Interviewer: What surface of the target does this binder cover?

Designer: The target is small ribosomal subunit protein bS6m from Propithecus coquereli. The binder, an antibody Fv, covers a helix and a neighboring strand, where hydrophobic side chains lie among charged ones. The structures here are models, so every effect on binding is computed, not measured.

Interviewer: The target sequence is MPRYELALILKAMQRPETAAALKRTIEALMDRGAVVRALENLGERALPYKMSVHSQRHSRGGYFLVDFYAPTTAVESMMEHLSRDIDVIRPNIIKHPLTQEVKECEGIVPVPLEEKLYSTKKKKK

The starting Fv is VH: QVQLQQSGTELKKPGASVKISCKATGYTYTSGYIEWIKQRPGHGLEWIGEIHQKYGDTNYNENFKGKATFTANTSSNTVYMQLSSLTSEDSAVYYCARENFFIGFEYWGQGTLVTVSA VL: DIVMTQSQKFMSTSVGDRVSVTCKASQNIDDFLAWYQEKPGQSPKTLIYSADTRFSGVPDRFTGSASGTDFTLTITNVQSEDLAEYFCQQFYRYPFTFGGGTKLEIK

Predicted complex (target, then binder):
């Protein structure tokens, strides 16, 4: 199974509500045949611009990364599921980047958080 | 396996400050929150707050705002807690711990004893 | 703040016995409850998370359970090395809070 990374911005919520949204997300991944490897909590921070989703404007969000394996066919279904979740400001699933430690004067640099969350992909013409 | 190594015992006078380190080893990185916990004899455990190892954002227990200040050095996988204006009530063992959102305090440091006396 | 109450500060038992350490949350915390063991001269170690899930390397004689806001750590076939103080902790809402601890003595 290919390896993916879900970059997830949730509504700024209290910890119990955030936990419920994360549990729903992980369960939805597993229901689609995914194997979740890790969840990274990147903390709550300001959005780069105010975002209006699900009839609410947001200026802050809770940022998370989910590392998982899944069938290629699960990705589109999972994105549709996340788009309907009222607590999700922005989902983005990308193929897991090759991450290597940065060495002085050389090396592969990890993808910046902004690219993981706001990648532009082929929507540009 | 993750290990958290704290700096050693501190003896301080009232009014001084102290800076305690917590260095994470034994893992490659996924980053996370490091928690700080105070343990006084007979008073149990008290959560001081947390700092993100990589991004440096902090959450403080209201009771420790103005007392504790967290900083991080991402290149060395080390976080710090500074305690200011020490009093005898600051005499305690201080722990750092690695947080996991669903596990809680997954791995604990060995503790740092701070003694404040005239 | 969520208050975590461990009503028994001290408990005494014998090797081979069964003992239960209790913890009550002042409000709903779902399963965001951990149990820690602090042996004399050692730092705390995680025993149980998600109220009922054993942490890696924890013997299966340690079990956690929950009923509403009442949480229980049960130790079966108690061993002499189980001499420790046991803390519950909620990580459901800030500030994170701990129970007062229960010291288990082994005869």
């Amino acid at each position: 199974m290919p390896r993916y990374e879900l970059a997830l911005i949730l509504k700024a919520m209290q910890r119990p509500e955030t936990a419920a949204a994360l549990k729903r997300t992980i369960e939805a991944l597993m229901d689609r045949g995914a194997v979740v490897r890790a969840l990274e909590n990147l903390g709550e921070r300001a959005l780069p611009y105010k975002m209006s989703v699900h009839s609410q404007r947001h200026s802050r969000g809770g940022y998370f990364l989910v590392d998982f394996y899944a069938p290629t066919t699960a990705v589109e279904s999972m994105m549709e599921h996340l788009s309907r979740d009222i607590d999700v400001i922005r989902p983005n699933i990308i193929k897991h980047p090759l991450t290597q430690e940065v060495k002085e004067c050389e090396g592969i640099v990890p993808v910046p958080l902004e690219e993981k969350l706001y990648s532009t992909k082929k929507k540009k013409k | 396996q993750v290990q958290l190594q704290q700096s050693g015992t501190e003896l301080k006078k009232p009014g001084a400050s102290v800076k305690i380190s917590c260095k994470a080893t034994g893992y490659t990185y996924t980053s996370g929150y490091i928690e700080w916990i105070k343990q006084r004899p007979g008073h149990g455990l008290e959560w001081i707050g947390e700092i993100h190892q990589k991004y440096g954002d902090t959450n403080y227990n209201e009771n420790f705002k103005g007392k504790a200040t967290f900083t991080a050095n991402t290149s060395s996988n080390t976080v710090y807690m500074q305690l200011s204006s020490l009093t005898s009530e600051d005499s305690a063992v201080y722990y750092c711990a690695r947080e996991n959102f669903f596990i809680g305090f997954e791995y604990w440091g060995q503790g740092t004893l701070v003694t404040v006396s005239a | 703040d969520i208050v975590m109450t461990q009503s028994q500060k001290f408990m005494s038992t014998s090797v081979g016995d069964r003992v239960s350490v209790t913890c009550k949350a002042s409000q709903n915390i779902d399963d965001f409850l951990a149990w820690y063991q602090e042996k004399p001269g050692q730092s705390p170690k995680t025993l149980i998370y998600s109220a009922d899930t054993r942490f890696s390397g924890v013997p299966d004689r340690f079990t956690g359970s929950a009923s509403g806001t009442d949480f229980t750590l049960t130790i079966t076939n108690v061993q002499s090395e189980d001499l420790a103080e046991y803390f519950c902790q909620q990580f459901y809402r800030y500030p994170f809070t701990f129970g007062g601890g229960t010291k288990l003595e082994i005869k």

Numbering is sequential along each chain, not by an antibody scheme. HC and LC mark the binder's heavy and light chains, and unmarked residues are the target's. With the starting design as the reference, what does HC S31G + LC R93S do?

Designer: HC S31, in CDR-H1, hydrogen-bonds to E40 through both backbone and side chain, and LC R93, in CDR-L3, rests against P16. The variant ranks far lower and has no reliable pose. Losing the serine hydroxyl or the arginine's packing could be responsible.

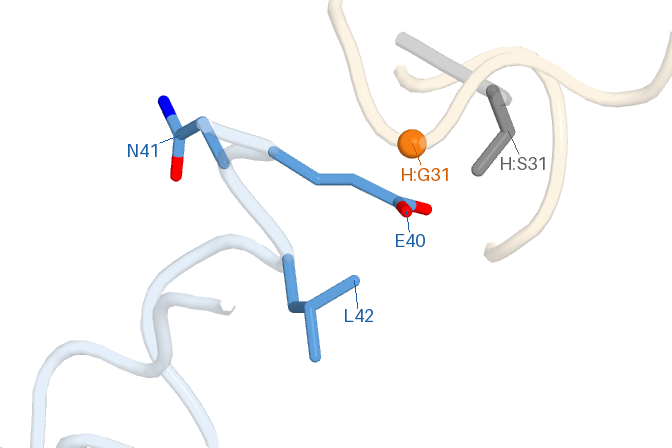
HC S31G beside E40, N41 and L42, with the old side chain gray, the new one orange and target residues blue. Only one of the repeated predictions is pictured each time, with dashes for its possible hydrogen bonds; the text follows the consensus of the predictions, so the two can differ.

Interviewer: What about HC E99Y + HC F101Y?

Designer: Both are in CDR-H3. HC E99 forms a salt bridge with R15. HC F101 hydrogen-bonds to R15 through its backbone and packs against R15, T18, A19, L22 and F64. The calculation strongly disfavors the pair and leaves its placement uncertain. A charge is removed and a hydroxyl added at once, so neither can be singled out.

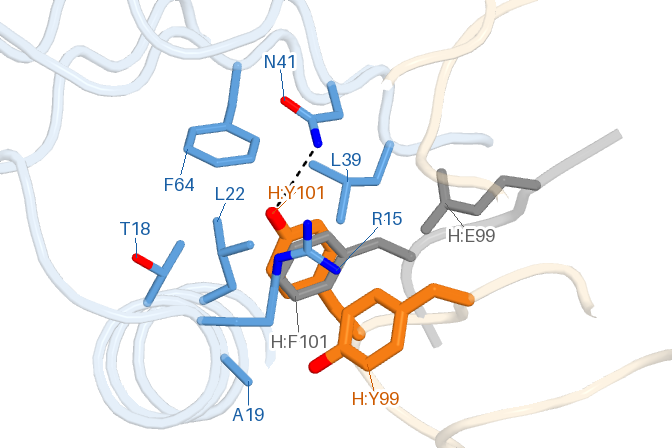
HC E99Y + HC F101Y with R15, T18, A19, L22 and F64.

Interviewer: And HC Y33L?

Designer: HC Y33, in CDR-H1, lies against N41 and G43 on the strand. Computed binding goes down, with no dependable pose. Leucine may fail to replace the ring's broad contact in these surroundings.

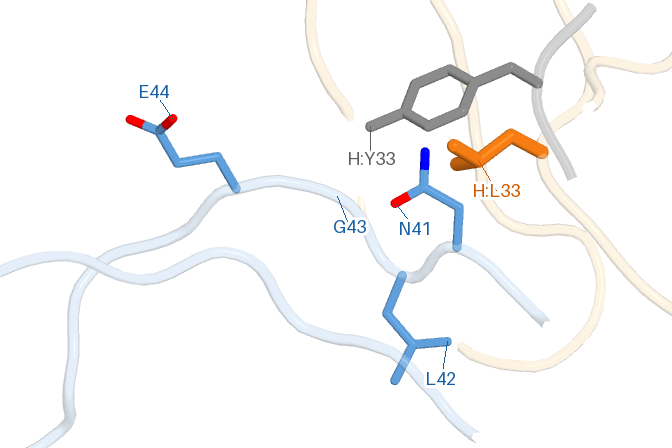
HC Y33L near N41, L42 and G43.

Interviewer: How does HC T30S + HC Y33D + HC F101H fare?

Designer: HC T30 only grazes E40, while the two rings cover the strand and the helix. This is a much poorer predicted binder, and the model cannot place it. Making both packing residues more polar plausibly costs hydrophobic contact.

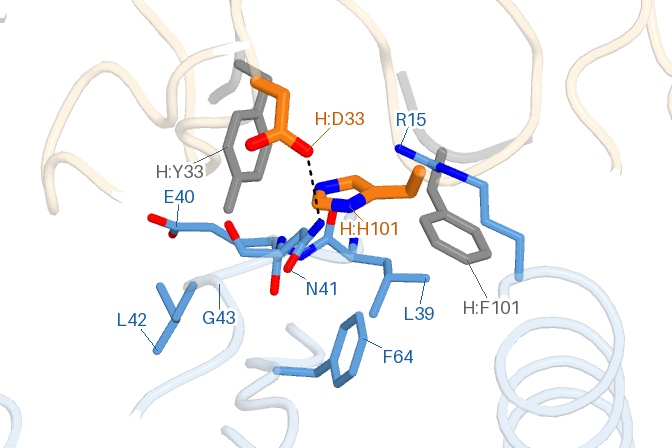
HC Y33D + HC F101H with R15, E40, N41, G43 and F64.

Interviewer: What happens with HC F101L + LC Y92T?

Designer: HC F101 occupies the patch around L22 and F64, and LC Y92, in CDR-L3, leans on P16. The variant ranks lower, its pose unresolved. Both replacements are smaller and may leave these surfaces less well covered.

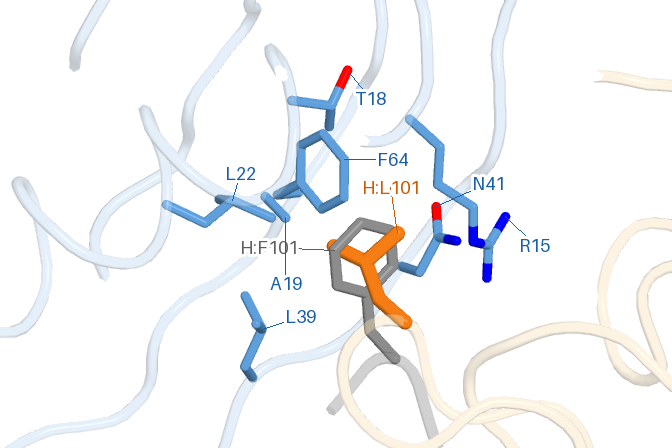
HC F101L with R15, A19, L22 and F64.

Interviewer: And HC F101Y by itself?

Designer: It adds just a hydroxyl to the ring that touches L22 and F64. The calculation disfavors it and gives no trustworthy pose. I infer that this largely nonpolar site lacks room or a partner for the hydroxyl.

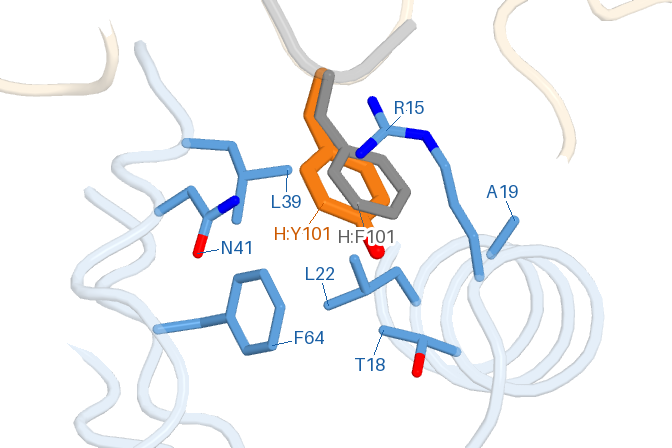
HC F101Y, laid onto the earlier design's pose, with R15, L22 and F64.

Interviewer: What of LC Y92Q + LC F96E?

Designer: These CDR-L3 rings pack on P16 and R15, respectively. Computed binding drops sharply, and no clear pose emerges. Glutamate could in principle pair with arginine, but that apparently does not make up for losing both rings.

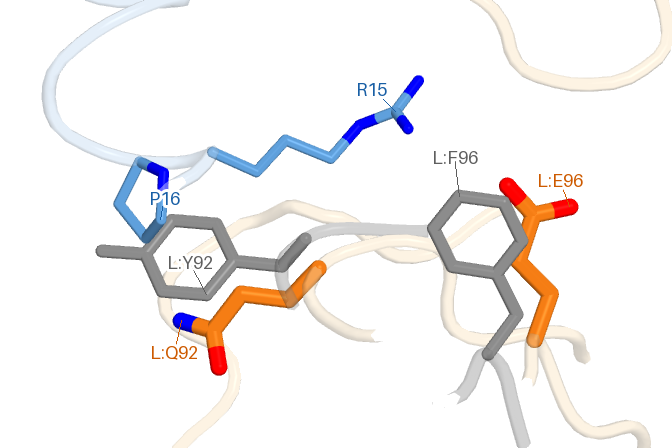
LC Y92Q + LC F96E beside R15 and P16.

Interviewer: What does HC E99Y do alone?

Designer: It replaces the glutamate paired with R15. The variant ranks far lower and cannot be positioned with confidence. This substitution is enough for a large loss, probably because the salt bridge goes, though tyrosine's bulk may contribute.

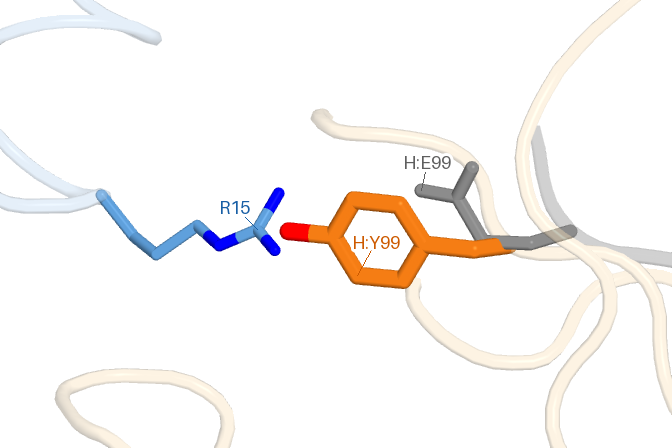
HC E99Y beside R15.

Interviewer: How about HC F101L + LC Y92D?

Designer: Again the rings contacting the L22 patch and P16 are replaced. The calculation strongly disfavors this variant, and its pose is unsettled. The loss exceeds that of HC F101L + LC Y92T, suggesting that aspartate suits the spot beside the nonpolar proline less than threonine does.

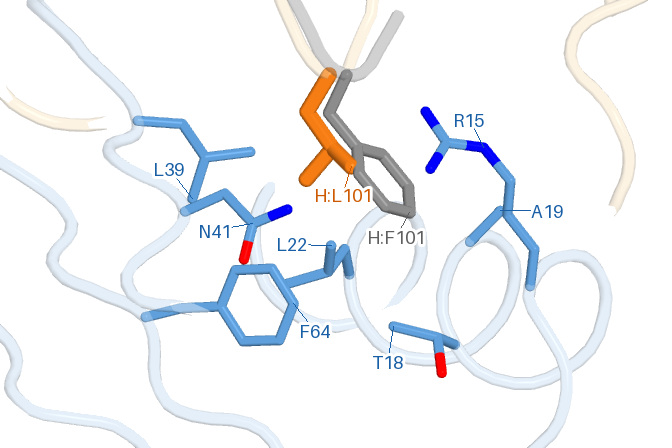
HC F101L, laid onto the earlier design's pose, with R15, A19, L22 and F64.

Interviewer: And HC T28Y + HC Y33T + LC Y92W?

Designer: HC T28, in CDR-H1, has no steady contact; the tyrosines touch N41 and G43, and P16. The result is a far poorer predicted binder. Without a credible pose, I cannot tell lost strand packing from crowding by the new rings.

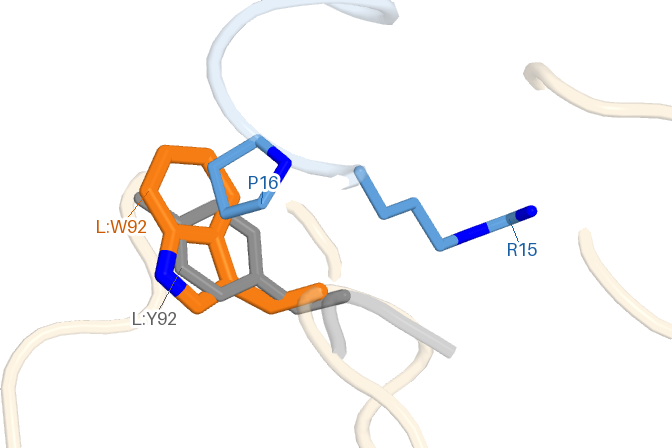
LC Y92W near R15 and P16.

Interviewer: What does HC T30K + HC Y55F give?

Designer: HC T30 brushes E40, and HC Y55, in CDR-H2, packs on L42 and R45. Computed binding goes up, making this the reference. HC K30 now meets A38, while HC F55 keeps the old contacts and adds L113. A less polar ring may suit those leucines, but either substitution could carry the gain.

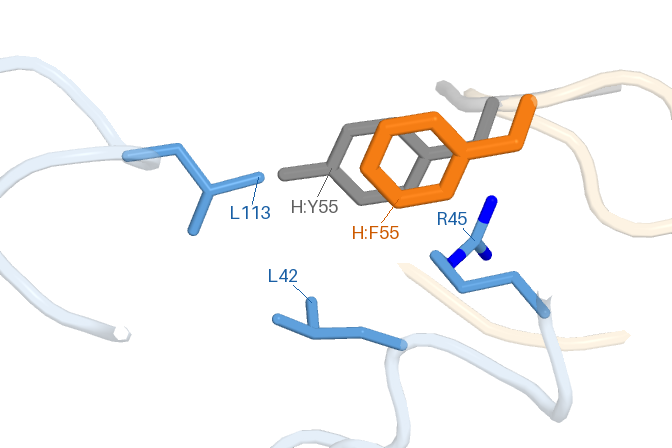
HC Y55F with L42, R45 and L113.

Interviewer: What about LC F91Y on that background?

Designer: LC F91, in CDR-L3, hydrogen-bonds to R15 through its backbone. The variant ranks higher and becomes the reference. Tyrosine keeps the same bond, so the contacts do not explain the improvement.

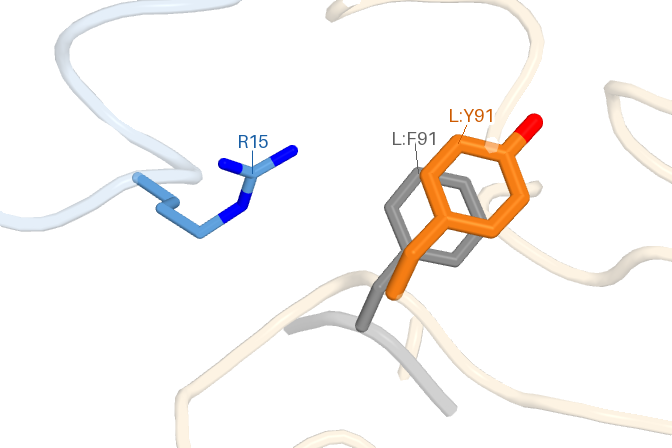
LC F91Y beside R15.

Interviewer: And HC Y33N + LC F32M + LC Y92E?

Designer: HC Y33 covers N41 and G43, LC F32 in CDR-L1 touches A19, and LC Y92 touches P16. Computed binding falls steeply. LC M32 reaches R15, P16 and A19, and LC E92 still meets P16, but HC N33 hardly reaches N41. HC F55 also loses L113, and LC R93 loses P16. Thinner packing may outweigh the methionine's new contacts.

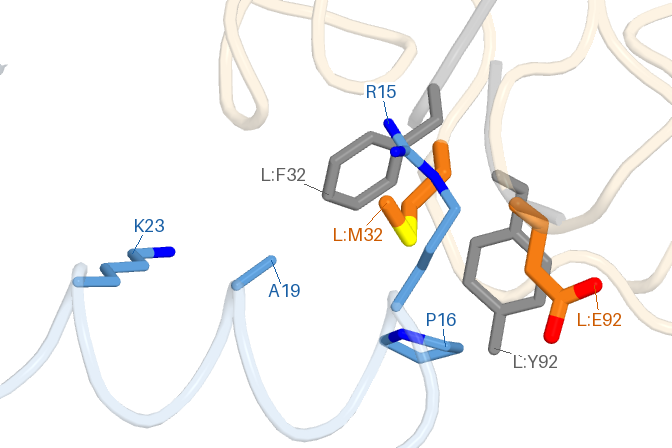
LC F32M + LC Y92E with R15, P16 and A19.

Interviewer: How does HC F55Q + HC E99D + LC Y92K compare?

Designer: HC F55 lies on L42, R45 and L113, HC E99 pairs with R15, and LC Y92 rests on P16. It ranks far below the reference, with no convincing pose. Aspartate keeps the charge but may fall short of R15; the two lost rings could matter just as much.

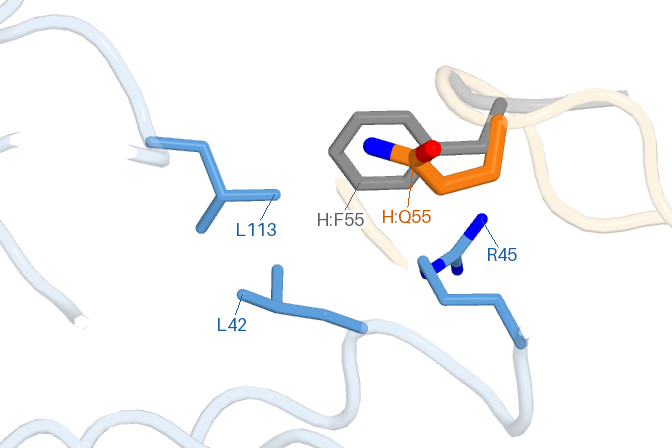
HC F55Q, laid onto the earlier design's pose, with L42, R45 and L113.

Interviewer: What about HC D57T + HC F101N + HC F102V?

Designer: HC D57, in CDR-H2, forms a salt bridge with R45. HC F101 packs along the helix from R15 to L22, and HC F102 against A19, L22, K23 and L39. The calculation heavily disfavors the variant and finds no secure placement. Removing a charge pair and much of CDR-H3's hydrophobic surface together is the likely reason.

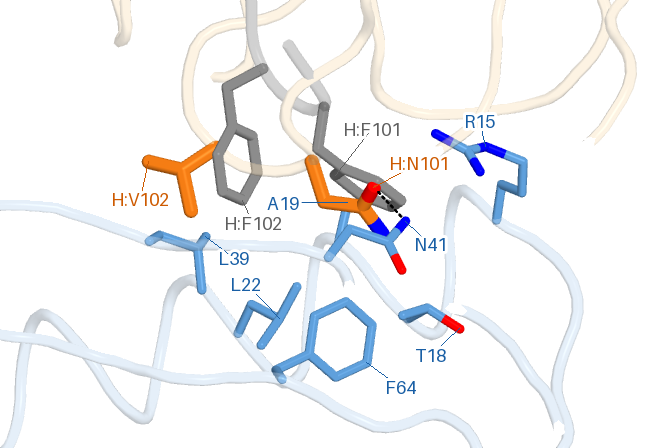
HC F101N + HC F102V with R15, A19, L22 and L39.

Interviewer: And HC Y33L + HC H52S + LC D30Y?

Designer: HC Y33 packs on N41 and G43. HC H52, in CDR-H2, hydrogen-bonds to the N41 backbone and touches L42. LC D30, in CDR-L1, has no lasting contact. This is a better predicted binder and the new reference.

The pose shifts. HC L33 makes a backbone-to-backbone hydrogen bond with N41 and packs on N41, L42 and G43. HC S52 bonds to the L42 backbone, and LC Y30 rests on P16. Elsewhere, HC K54 gains L42, HC F55 trades L113 for Y63, and HC R98 forms a salt bridge with E40. The HC S31 backbone bond to E40 and a salt bridge from LC D31 to K23 are lost.

HC Y33L alone ranked lower in the starting design, so its effect appears to depend on context. Perhaps smaller side chains at both HC 33 and HC 52 let the strand come closer, though no substitution can be credited separately.

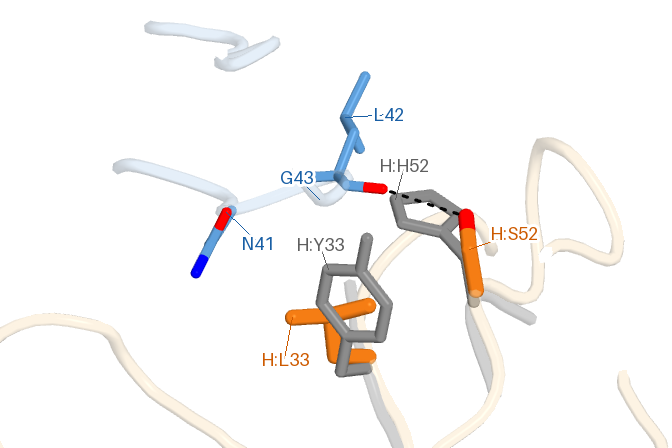
HC Y33L + HC H52S with N41, L42 and G43, the old binder laid onto the new pose.

Interviewer: What does HC T28Y + LC Y49F + LC R93H do?

Designer: HC T28 now skims R3 and D67, framework residue LC Y49 packs on K116, and LC R93 hydrogen-bonds to Q14. Computed binding is about unchanged, so the reference stays. HC Y28 packs on H96 and Q100 and bonds to Q100, LC H93 keeps the Q14 bond, and LC F49 loses steady contact. Gains and losses may cancel.

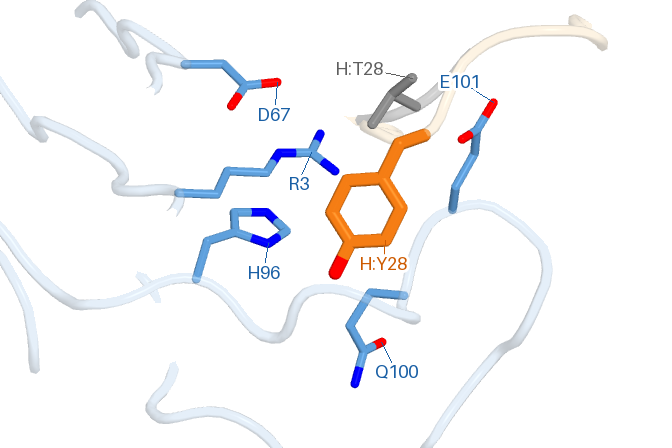
HC T28Y with R3, D67, H96 and Q100.

Interviewer: Which design is best overall?

Designer: The one carrying HC T30K + HC Y33L + HC H52S + HC Y55F + LC D30Y + LC F91Y. It ranks far above the start, and its interface is predicted with confidence.

Its sequence is VH: QVQLQQSGTELKKPGASVKISCKATGYTYKSGLIEWIKQRPGHGLEWIGEISQKFGDTNYNENFKGKATFTANTSSNTVYMQLSSLTSEDSAVYYCARENFFIGFEYWGQGTLVTVSA VL: DIVMTQSQKFMSTSVGDRVSVTCKASQNIYDFLAWYQEKPGQSPKTLIYSADTRFSGVPDRFTGSASGTDFTLTITNVQSEDLAEYFCQQYYRYPFTFGGGTKLEIK

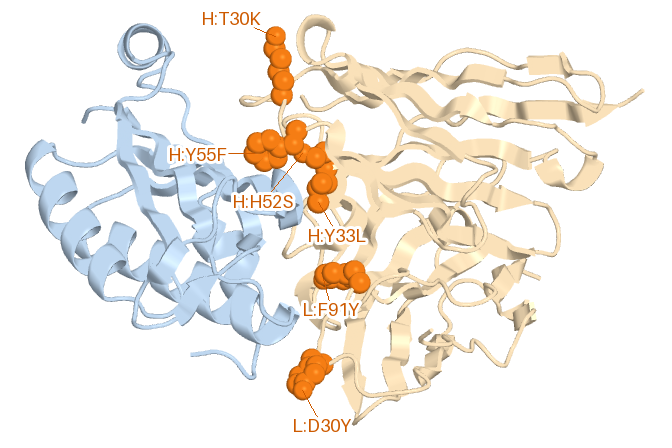
The final complex, with the target pale blue, the binder pale orange and side chains that differ from the start as orange spheres.

Interviewer: What does this target want from a binder?

Designer: On the helix, the predictions favor glutamate at HC 99 for R15 and phenylalanines at HC 101 and HC 102 over A19 and L22. Around R15 and P16 they favor aromatics at LC 30, 32, 91, 92 and 96, with tyrosine preferred at LC 91.

Along the strand, they favor leucine at HC 33 together with serine at HC 52, both reaching the target backbone, and phenylalanine at HC 55 over L42. HC D57 pairs with R45, and HC R98 with E40.

They argue against tyrosine at HC 99 or HC 101, and against leucine at HC 33 as a lone change to the starting design. Combinations that swap interface rings for polar or charged side chains also rank lower, although those variants say less about any single position.